# A nanobody against CRRSP14, mutation by mutation

The starting design is a 124-residue nanobody that rests its CDR2 and CDR3 loops on two helical stretches of Arabidopsis thaliana putative cysteine-rich repeat secretory protein 14 (CRRSP14).

Target sequence: LNMNNPYLYHKCSANQGEYKLGSLYKKSLDSGIQQLSKDNEVFRGGFVYMDHTDPNGTLRVYITFQCRGDIYGSHCRSCFATARAELFKRCPRDKAAIIWYDQCFLEFSSISTGGKINYDDNICIDTARARPNAKTHTGDDSVLEFLRLFENLTNIAVTKRNNFVKDVEKPALYAAGEKRFGNKKIYVMVQCTHDLTPRACVECVNHNVRQFQDCYEDKPVGLKKGARVLGRSCNFRFERYPFVNAKTSPNYLKF

Starting nanobody: QVQLQESGGGLVQAGGSLRLSCTTSGFTFSYYAFSWFRQAPGEEREFVGAISWSGWSTDYADSVKGRFTISRDNAKNTFYLQMNSLKTEDTAVYYCAADHLYYFMYESSRYDYWGQGTQVTVSS

A model of the two together, with the target as the first chain:
């Protein structure tokens, strides 16, 4: 099935420096990306954190790839191929870079990032602005109903294993669901990078919900449009329309 | 002027029980998550347990899981820590904490509002 997979954002991280074409760093990075591309378990599970080194063990690159929690197999591989091509095109010489697509993200770095929350570069996309008094986060029923669904999904994400991937006992660190509020319907998804502990995932998504609140205060957009916060270690999305495949979303919650 | 006040601490023998209370004022209690932390002499503050704004989500440190229960009473603007099967290792000053968040955090640095603490001493 061909699913819409728009580009969302990228960042070329100047603070780790640049590499030269033909360098050992570039060769190690290319080797790691190639190894990832051949690993069917990555695309079956939808996540990898790779600590990859040159043959002499002197130079390390760190690669993170994750598909959205409802995306597996050939769709996940297709997103990887797109992300790979565009990331190198947009960040051709940076030692660290990340690119987000609707269905996946790909990151590489010269510095170890595995298992740690990275709070840098949270990005608000499709952000809706609350009414002027919404900065207190009280008295807006749509916001409270979103927060109730978000809480339920966060709990599911950090306690329930992925019921579509049999060999993984760790919680999915992903949940999506929907809730009807009168004549309105809200769709929410939360996801953490799968290398986090359940508690780190809670910390990450709770931090991201602060960013969502801040984005609302500064943007002249109503709650009708939805909101999305991309982070390096977790993300969430709120929309008025379905945006994940409920049939392939583990533990999908319908109210 | 947000205020949190702990009560219910004291001396208890190992295997005993205590119930701590944290009474709050100066904010809309029903919108906030609450946490308990503790600090033994010479140690950093340690997460004990937390409850979300809705009361639907709770979590506990592994060292107290199954023995301690956190709860909230929105009508009284109070949340509680029921401590059962107390051990000498539970001896500490217990603090309640709150923040302008709907959900709890595990790190003490994430909380803006604290009580003054109540001493719990568990004798062998």

CDR2 gathers around target Glu151, hydrogen-bonding to it through Ser52, Trp53, Ser54 and Ser57. CDR3 lies mostly along the target helix spanning Arg199 to Arg210, and these two arginines form salt bridges with binder Asp59 and Asp99, respectively. Numbering is sequential along each chain and follows no antibody scheme.

All structures and binding changes here are computed predictions, not experimental observations. Each step is made from, and compared with, the best design so far, which I call the baseline.

## 1. W53D+M105N

Binder Trp53 in CDR2 leans on target Arg148 and hydrogen-bonds to Glu151, while binder Met105 in CDR3 lies across target Glu203, Asn206 and His207. If W53D+M105N goes ahead, the baseline is predicted to remain by far the better binder.

The variant cannot be placed reliably on the target. Two small polar side chains probably give up too much packing, and the aspartate may repel target Glu151, but neither mutation can be blamed alone.

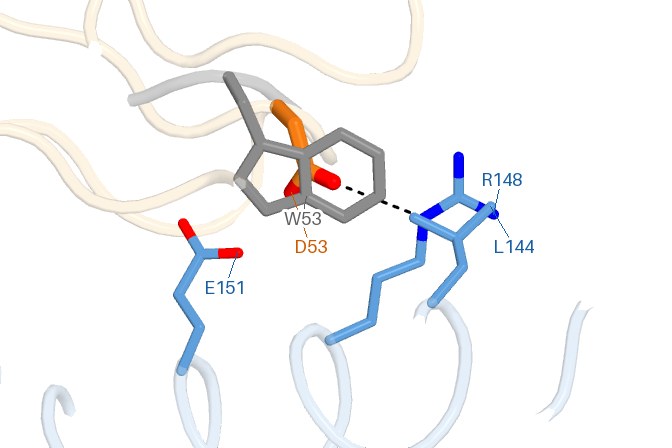
W53D beside target Leu144, Arg148 and Glu151, with the old side chain gray, the new one orange and target residues blue. Here and below, any dashes link polar atoms that lie close in one sampled model; the text counts only contacts that most of the models share.

## 2. H100R+M105W

In CDR3, His100 has no lasting contact with the target, and Met105 covers target Glu203, Asn206 and His207. H100R+M105W seems to enhance predicted affinity greatly, so both mutations enter the baseline.

Binder Arg100 also finds no steady partner, and Trp105 covers the same residues as the methionine. Binder Tyr103 shifts from target Leu147 and Phe150 toward Val202, binder Glu107 reaches target Glu203, and binder Leu101 leaves target Arg210. A broad indole ring plausibly covers this helix better than a thin, flexible chain, although the arginine may contribute too.

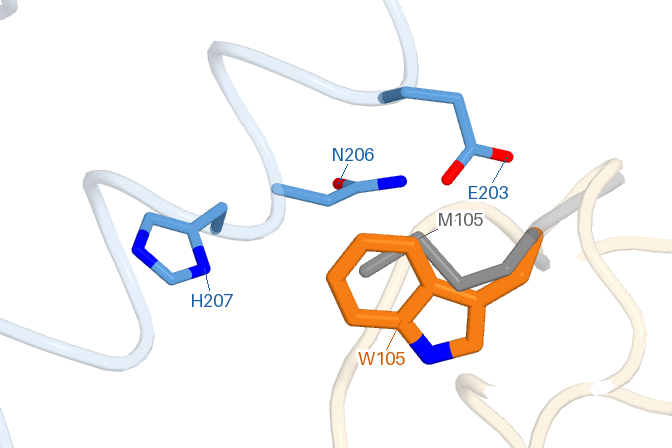
M105W with target Glu203, Asn206 and His207.

## 3. S57K+Y102T

Ser57 in CDR2 hydrogen-bonds to target Glu151, and Tyr102 in CDR3 only grazes target Asn206. The S57K+Y102T variant is expected to bind much worse, and the baseline stays.

No dependable binding geometry emerges. Lysine might look like a good partner for glutamate, but it could be too long for the cluster of short hydrogen bonds there. The branched threonine could also disturb CDR3, and this step cannot separate the two.

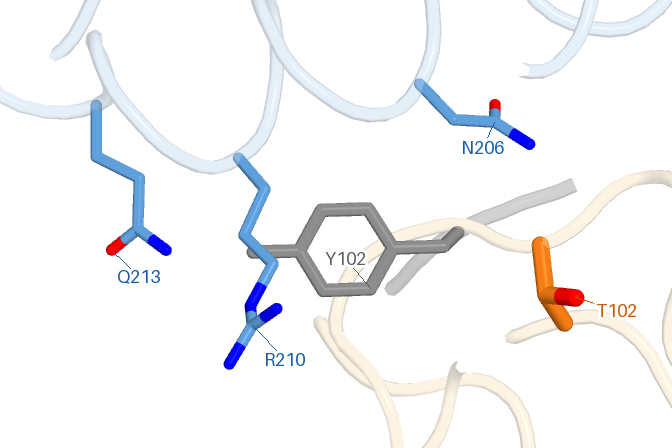
Y102T with target Asn206, Arg210 and Gln213.

## 4. W53D+R110F

Binder Trp53 now rests against target Leu144, Leu147 and Arg148 while bonding to Glu151. Arg110 in CDR3 hydrogen-bonds to target Tyr119 and His207 and lies against the latter. The computed binding call for W53D+R110F is a large loss, so neither mutation is kept.

The model cannot settle on a complex. Both pairs containing W53D fare badly, which casts suspicion on replacing a ring that covers leucines with a small acid. However, phenylalanine cannot make the arginine's hydrogen bonds either.

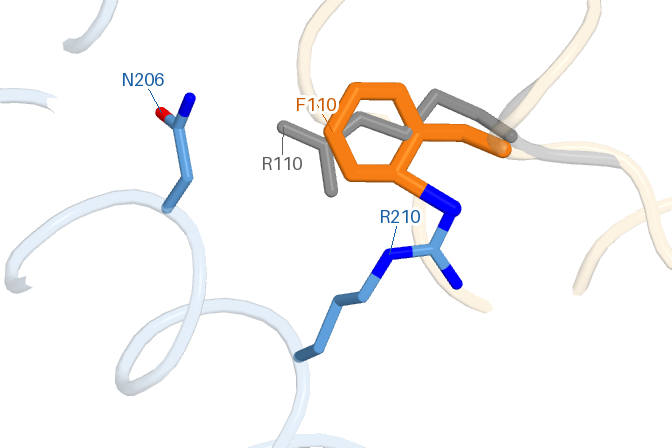
R110F near target Asn206 and Arg210, with the old binder laid onto the new pose.

## 5. Y103K

Tyr103 in CDR3 spans both helices, touching target Glu151 and Val202 and hydrogen-bonding to Asn155. Predicted binding by the Y103K variant trails far behind that of the baseline, which keeps its tyrosine.

There is no trustworthy pose to inspect, but here a single mutation is responsible. The site probably needs a flat ring with a polar tip, and a positive charge near target Glu151 is apparently no substitute.

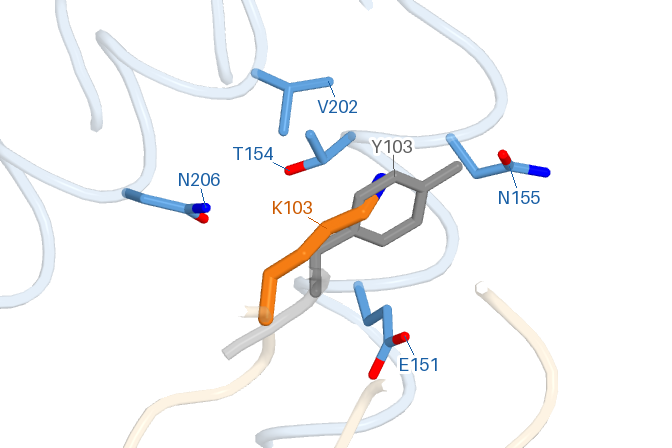
Y103K among target Glu151, Thr154, Asn155, Val202 and Asn206.

## 6. W56E+S57N

In CDR2, Trp56 rests on target Asn155 and Ser57 bonds to target Glu151. The model says W56E+S57N strengthens the interface, and the pair is carried forward.

Binder Asn57 keeps the bond to target Glu151 and takes over the contact with Asn155, while binder Glu56 just brushes target Glu151 and Asn152. Asparagine may offer enough extra reach to do both jobs without the length of lysine, making the tryptophan dispensable. The gain still belongs to the pair.

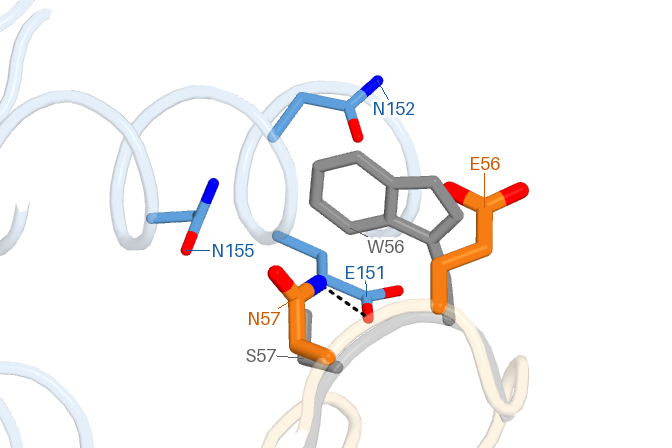
W56E+S57N with target Glu151, Asn152 and Asn155.

## 7. L101G

Leu101 in CDR3 now sits against target Asn206. If L101G goes ahead, the baseline is predicted to be roughly matched as a binder, so it stays unchanged.

Binder Gly101 makes only slight contact with target Arg210, and binder Trp53 loses touch with target Leu144 and Leu147. Since removing the whole side chain costs so little, the leucine's packing probably adds little.

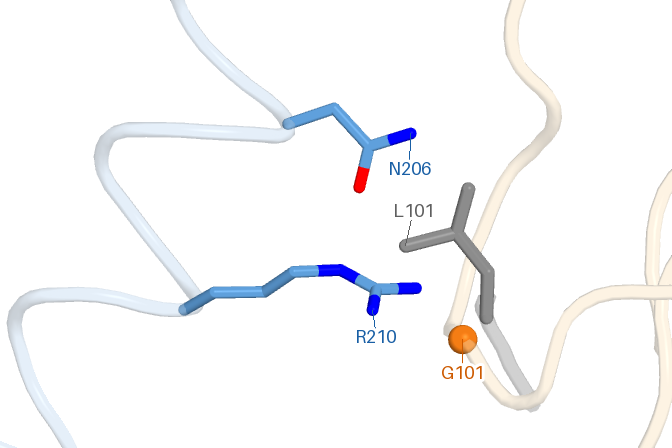
L101G with target Asn206 and Arg210.

## 8. Y106H

Tyr106 in CDR3 lies over target Arg199, Val202 and Glu203, and its backbone hydrogen-bonds to that glutamate. Y106H seems to diminish modelled affinity sharply and is dropped.

The variant has no reliable placement. Histidine is aromatic too, but it is smaller and more polar, so it likely cannot cover the valine and the aliphatic stems of the charged residues as tyrosine does.

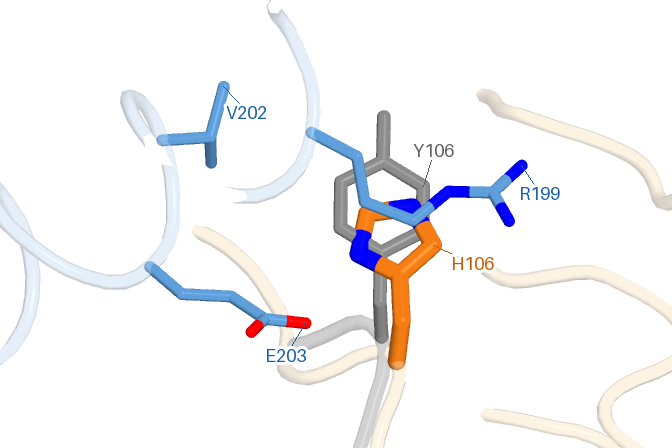
Y106H with target Arg199, Val202 and Glu203.

## 9. L101E

This step exchanges binder Leu101, which touches target Asn206, for an acid. The L101E variant probably binds worse, going by the prediction, and is not kept.

Binder Glu101 merely skims target Leu144 and Leu147. Binder Tyr102 leaves target Leu147, Phe150 and Glu151 for Arg210, and binder Arg100 comes close to that same positive residue. Because glycine is tolerated, the likely cost is an unpaired charge near leucines and a rearranged loop, more than the missing leucine.

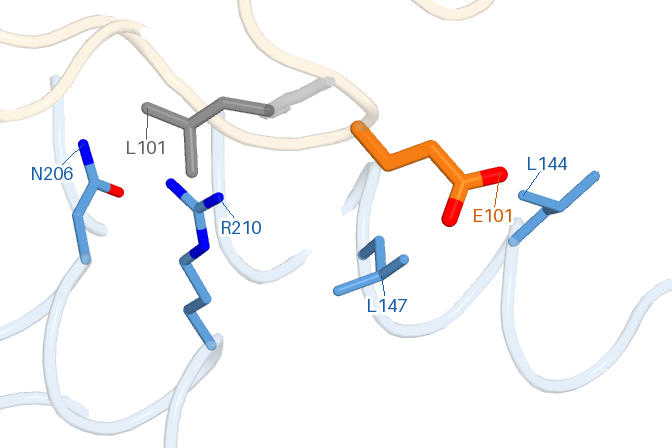
L101E with target Leu144, Leu147, Asn206 and Arg210.

## 10. Y102S

In the current baseline, binder Tyr102 nestles against target Leu147, Phe150 and Glu151 and hydrogen-bonds to Asn206. The computed binding call for Y102S is essentially no change, and the tyrosine stays.

Binder Ser102 hardly reaches target Asn206 and Arg210. Meanwhile, binder Leu101 settles onto target Leu144 and Leu147, and binder Glu56 gains a salt bridge to target Arg148, though binder Arg110 loses one to target Glu203. The new contacts may compensate for the missing ring.

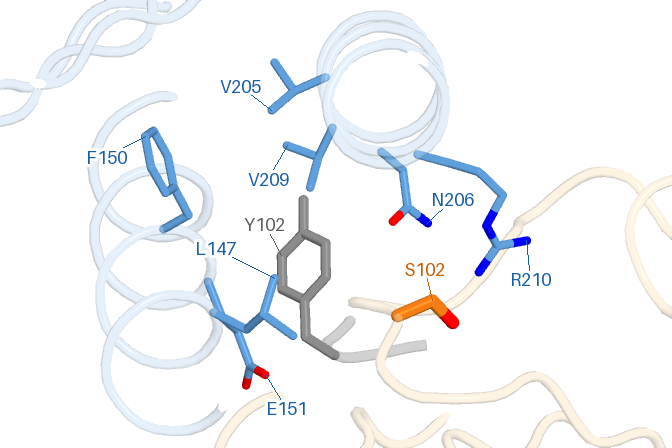
Y102S with target Leu147, Phe150, Glu151, Asn206, Arg210 and their neighbours.

## 11. L101S

Here binder Leu101, lying against target Asn206, becomes a small polar residue. Predicted binding by the L101S variant surpasses that of the baseline, and the mutation is adopted.

Binder Ser101 hydrogen-bonds to target Asn206. Binder Glu56 also pairs with target Arg148, while binder Tyr102 lets go of target Leu147. A short hydroxyl plausibly suits the asparagine's amide, supplying a bond that leucine, glycine and glutamate do not make in these models.

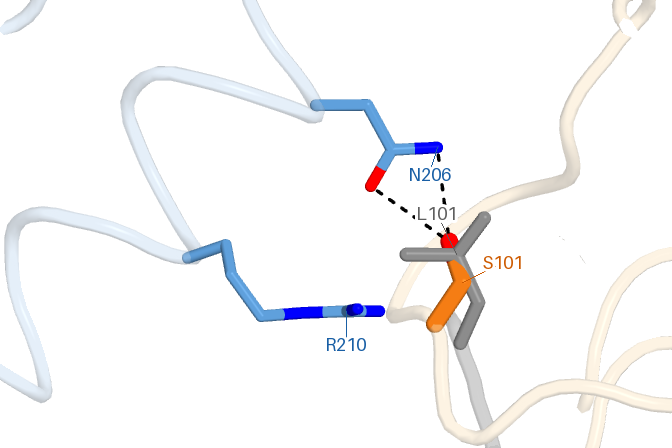
L101S with target Asn206 and Arg210.

## 12. W105S

Binder Trp105 covers target Glu203, Asn206 and His207. The model says W105S weakens the interface, so the tryptophan remains.

Binder Ser105 hydrogen-bonds to target Glu203, and binder Tyr102 picks up target Leu147 and Val205. Against that, binder Glu56, Glu107 and Arg110 lose their polar links to target Arg148, Glu203 and Tyr119, respectively, and binder Arg110 nears the like-charged target Arg210. The new bond apparently cannot replace broad coverage, which supports a role for the tryptophan in step 2.

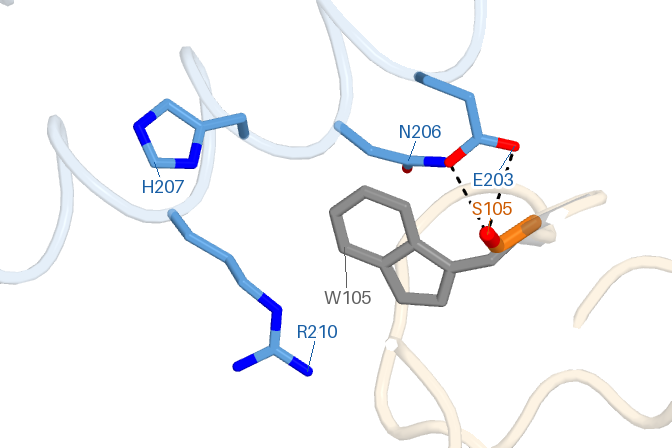
W105S with target Glu203, Asn206, His207 and Arg210.

## 13. W105K+Y106N

Together, binder Trp105 and Tyr106 cover target Arg199, Val202, Glu203, Asn206 and His207. If W105K+Y106N goes ahead, the baseline is expected to be much the better binder, so it stands.

No credible complex is found. Losing both rings probably strips away much of the packing on this helix, in keeping with the single mutations in steps 8 and 12.

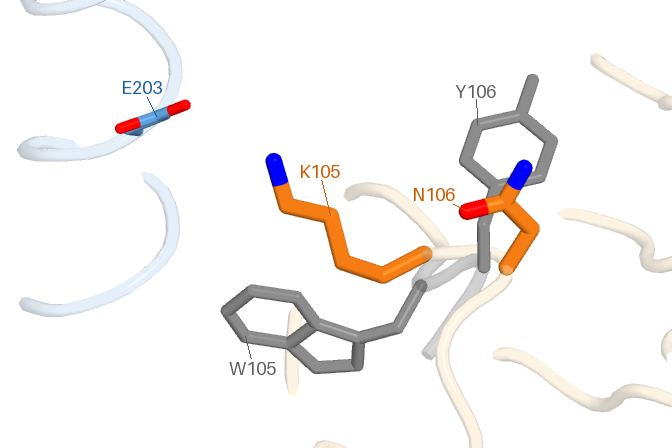
W105K+Y106N near target Glu203, with the old binder laid onto the new pose.

## 14. S54H+S101L

Ser54 in CDR2 hydrogen-bonds to target Glu151, and Ser101 in CDR3 to target Asn206. S54H+S101L seems to diminish predicted affinity, and both serines stay.

Binder His54 touches and bonds to target Arg148 instead, and binder Leu101 returns to plain contact with target Asn206. Binder Glu56 loses its salt bridge and sits near the like-charged target Glu151. Binder Tyr31 leaves target Leu144, and binder Tyr102 trades its bond to target Thr154 for contact with Leu147. Undoing step 11 could explain the loss by itself, so the histidine's share is unclear.

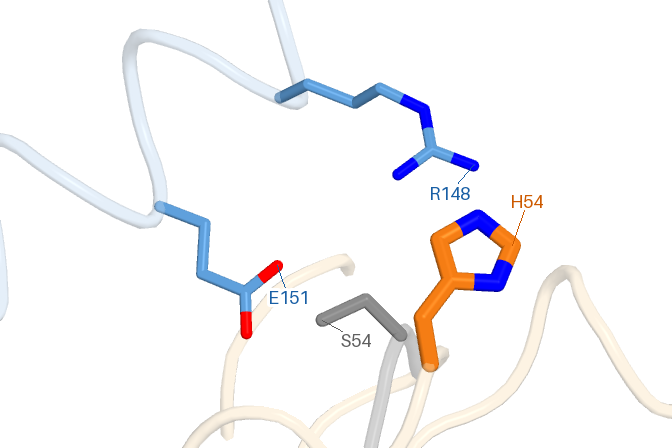
S54H with target Arg148 and Glu151.

## The resulting design and what the target wants

The best design overall comes from step 11 and carries W56E+S57N+H100R+L101S+M105W. It is predicted to bind far better than the start, with a confidently modelled interface.

Final nanobody: QVQLQESGGGLVQAGGSLRLSCTTSGFTFSYYAFSWFRQAPGEEREFVGAISWSGENTDYADSVKGRFTISRDNAKNTFYLQMNSLKTEDTAVYYCAADRSYYFWYESSRYDYWGQGTQVTVSS

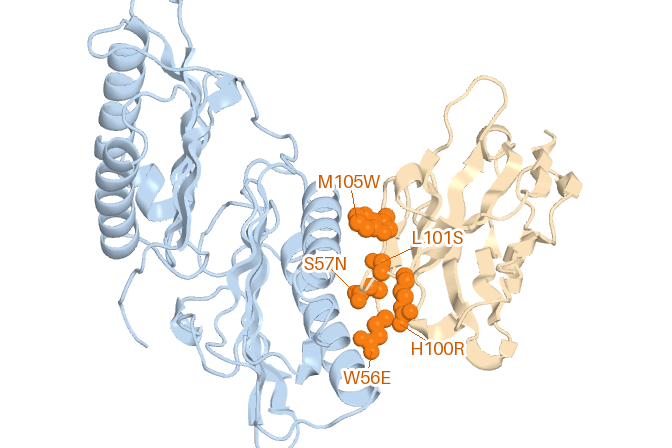
The whole final complex, with the target pale blue, the binder pale orange and the side chains that differ from the start as orange spheres.

The predictions favor large aromatics in CDR3: Tyr103 between the helices, and Trp105 and Tyr106 over the target surface from Arg199 to His207. Single mutations support each of these, whereas binder Tyr102 can give way to serine at little cost.

Around target Glu151, they favor compact, neutral hydrogen-bond donors at binder positions 52, 54 and 57, with binder Trp53 covering the nearby leucines. That advice rests only on modelled contacts and paired mutations. At binder position 101, serine bonding to target Asn206 is the best option tried. In the final model, binder Glu56, Asp59, Asp99 and Arg110 also meet opposite charges on target Arg148, Arg199, Arg210 and Glu203, respectively.

The predictions argue against trading the rings at binder positions 103, 105 and 106 for smaller or charged side chains, and against an acid at 101. More tentatively, they disfavor aspartate at 53 and lysine at 57.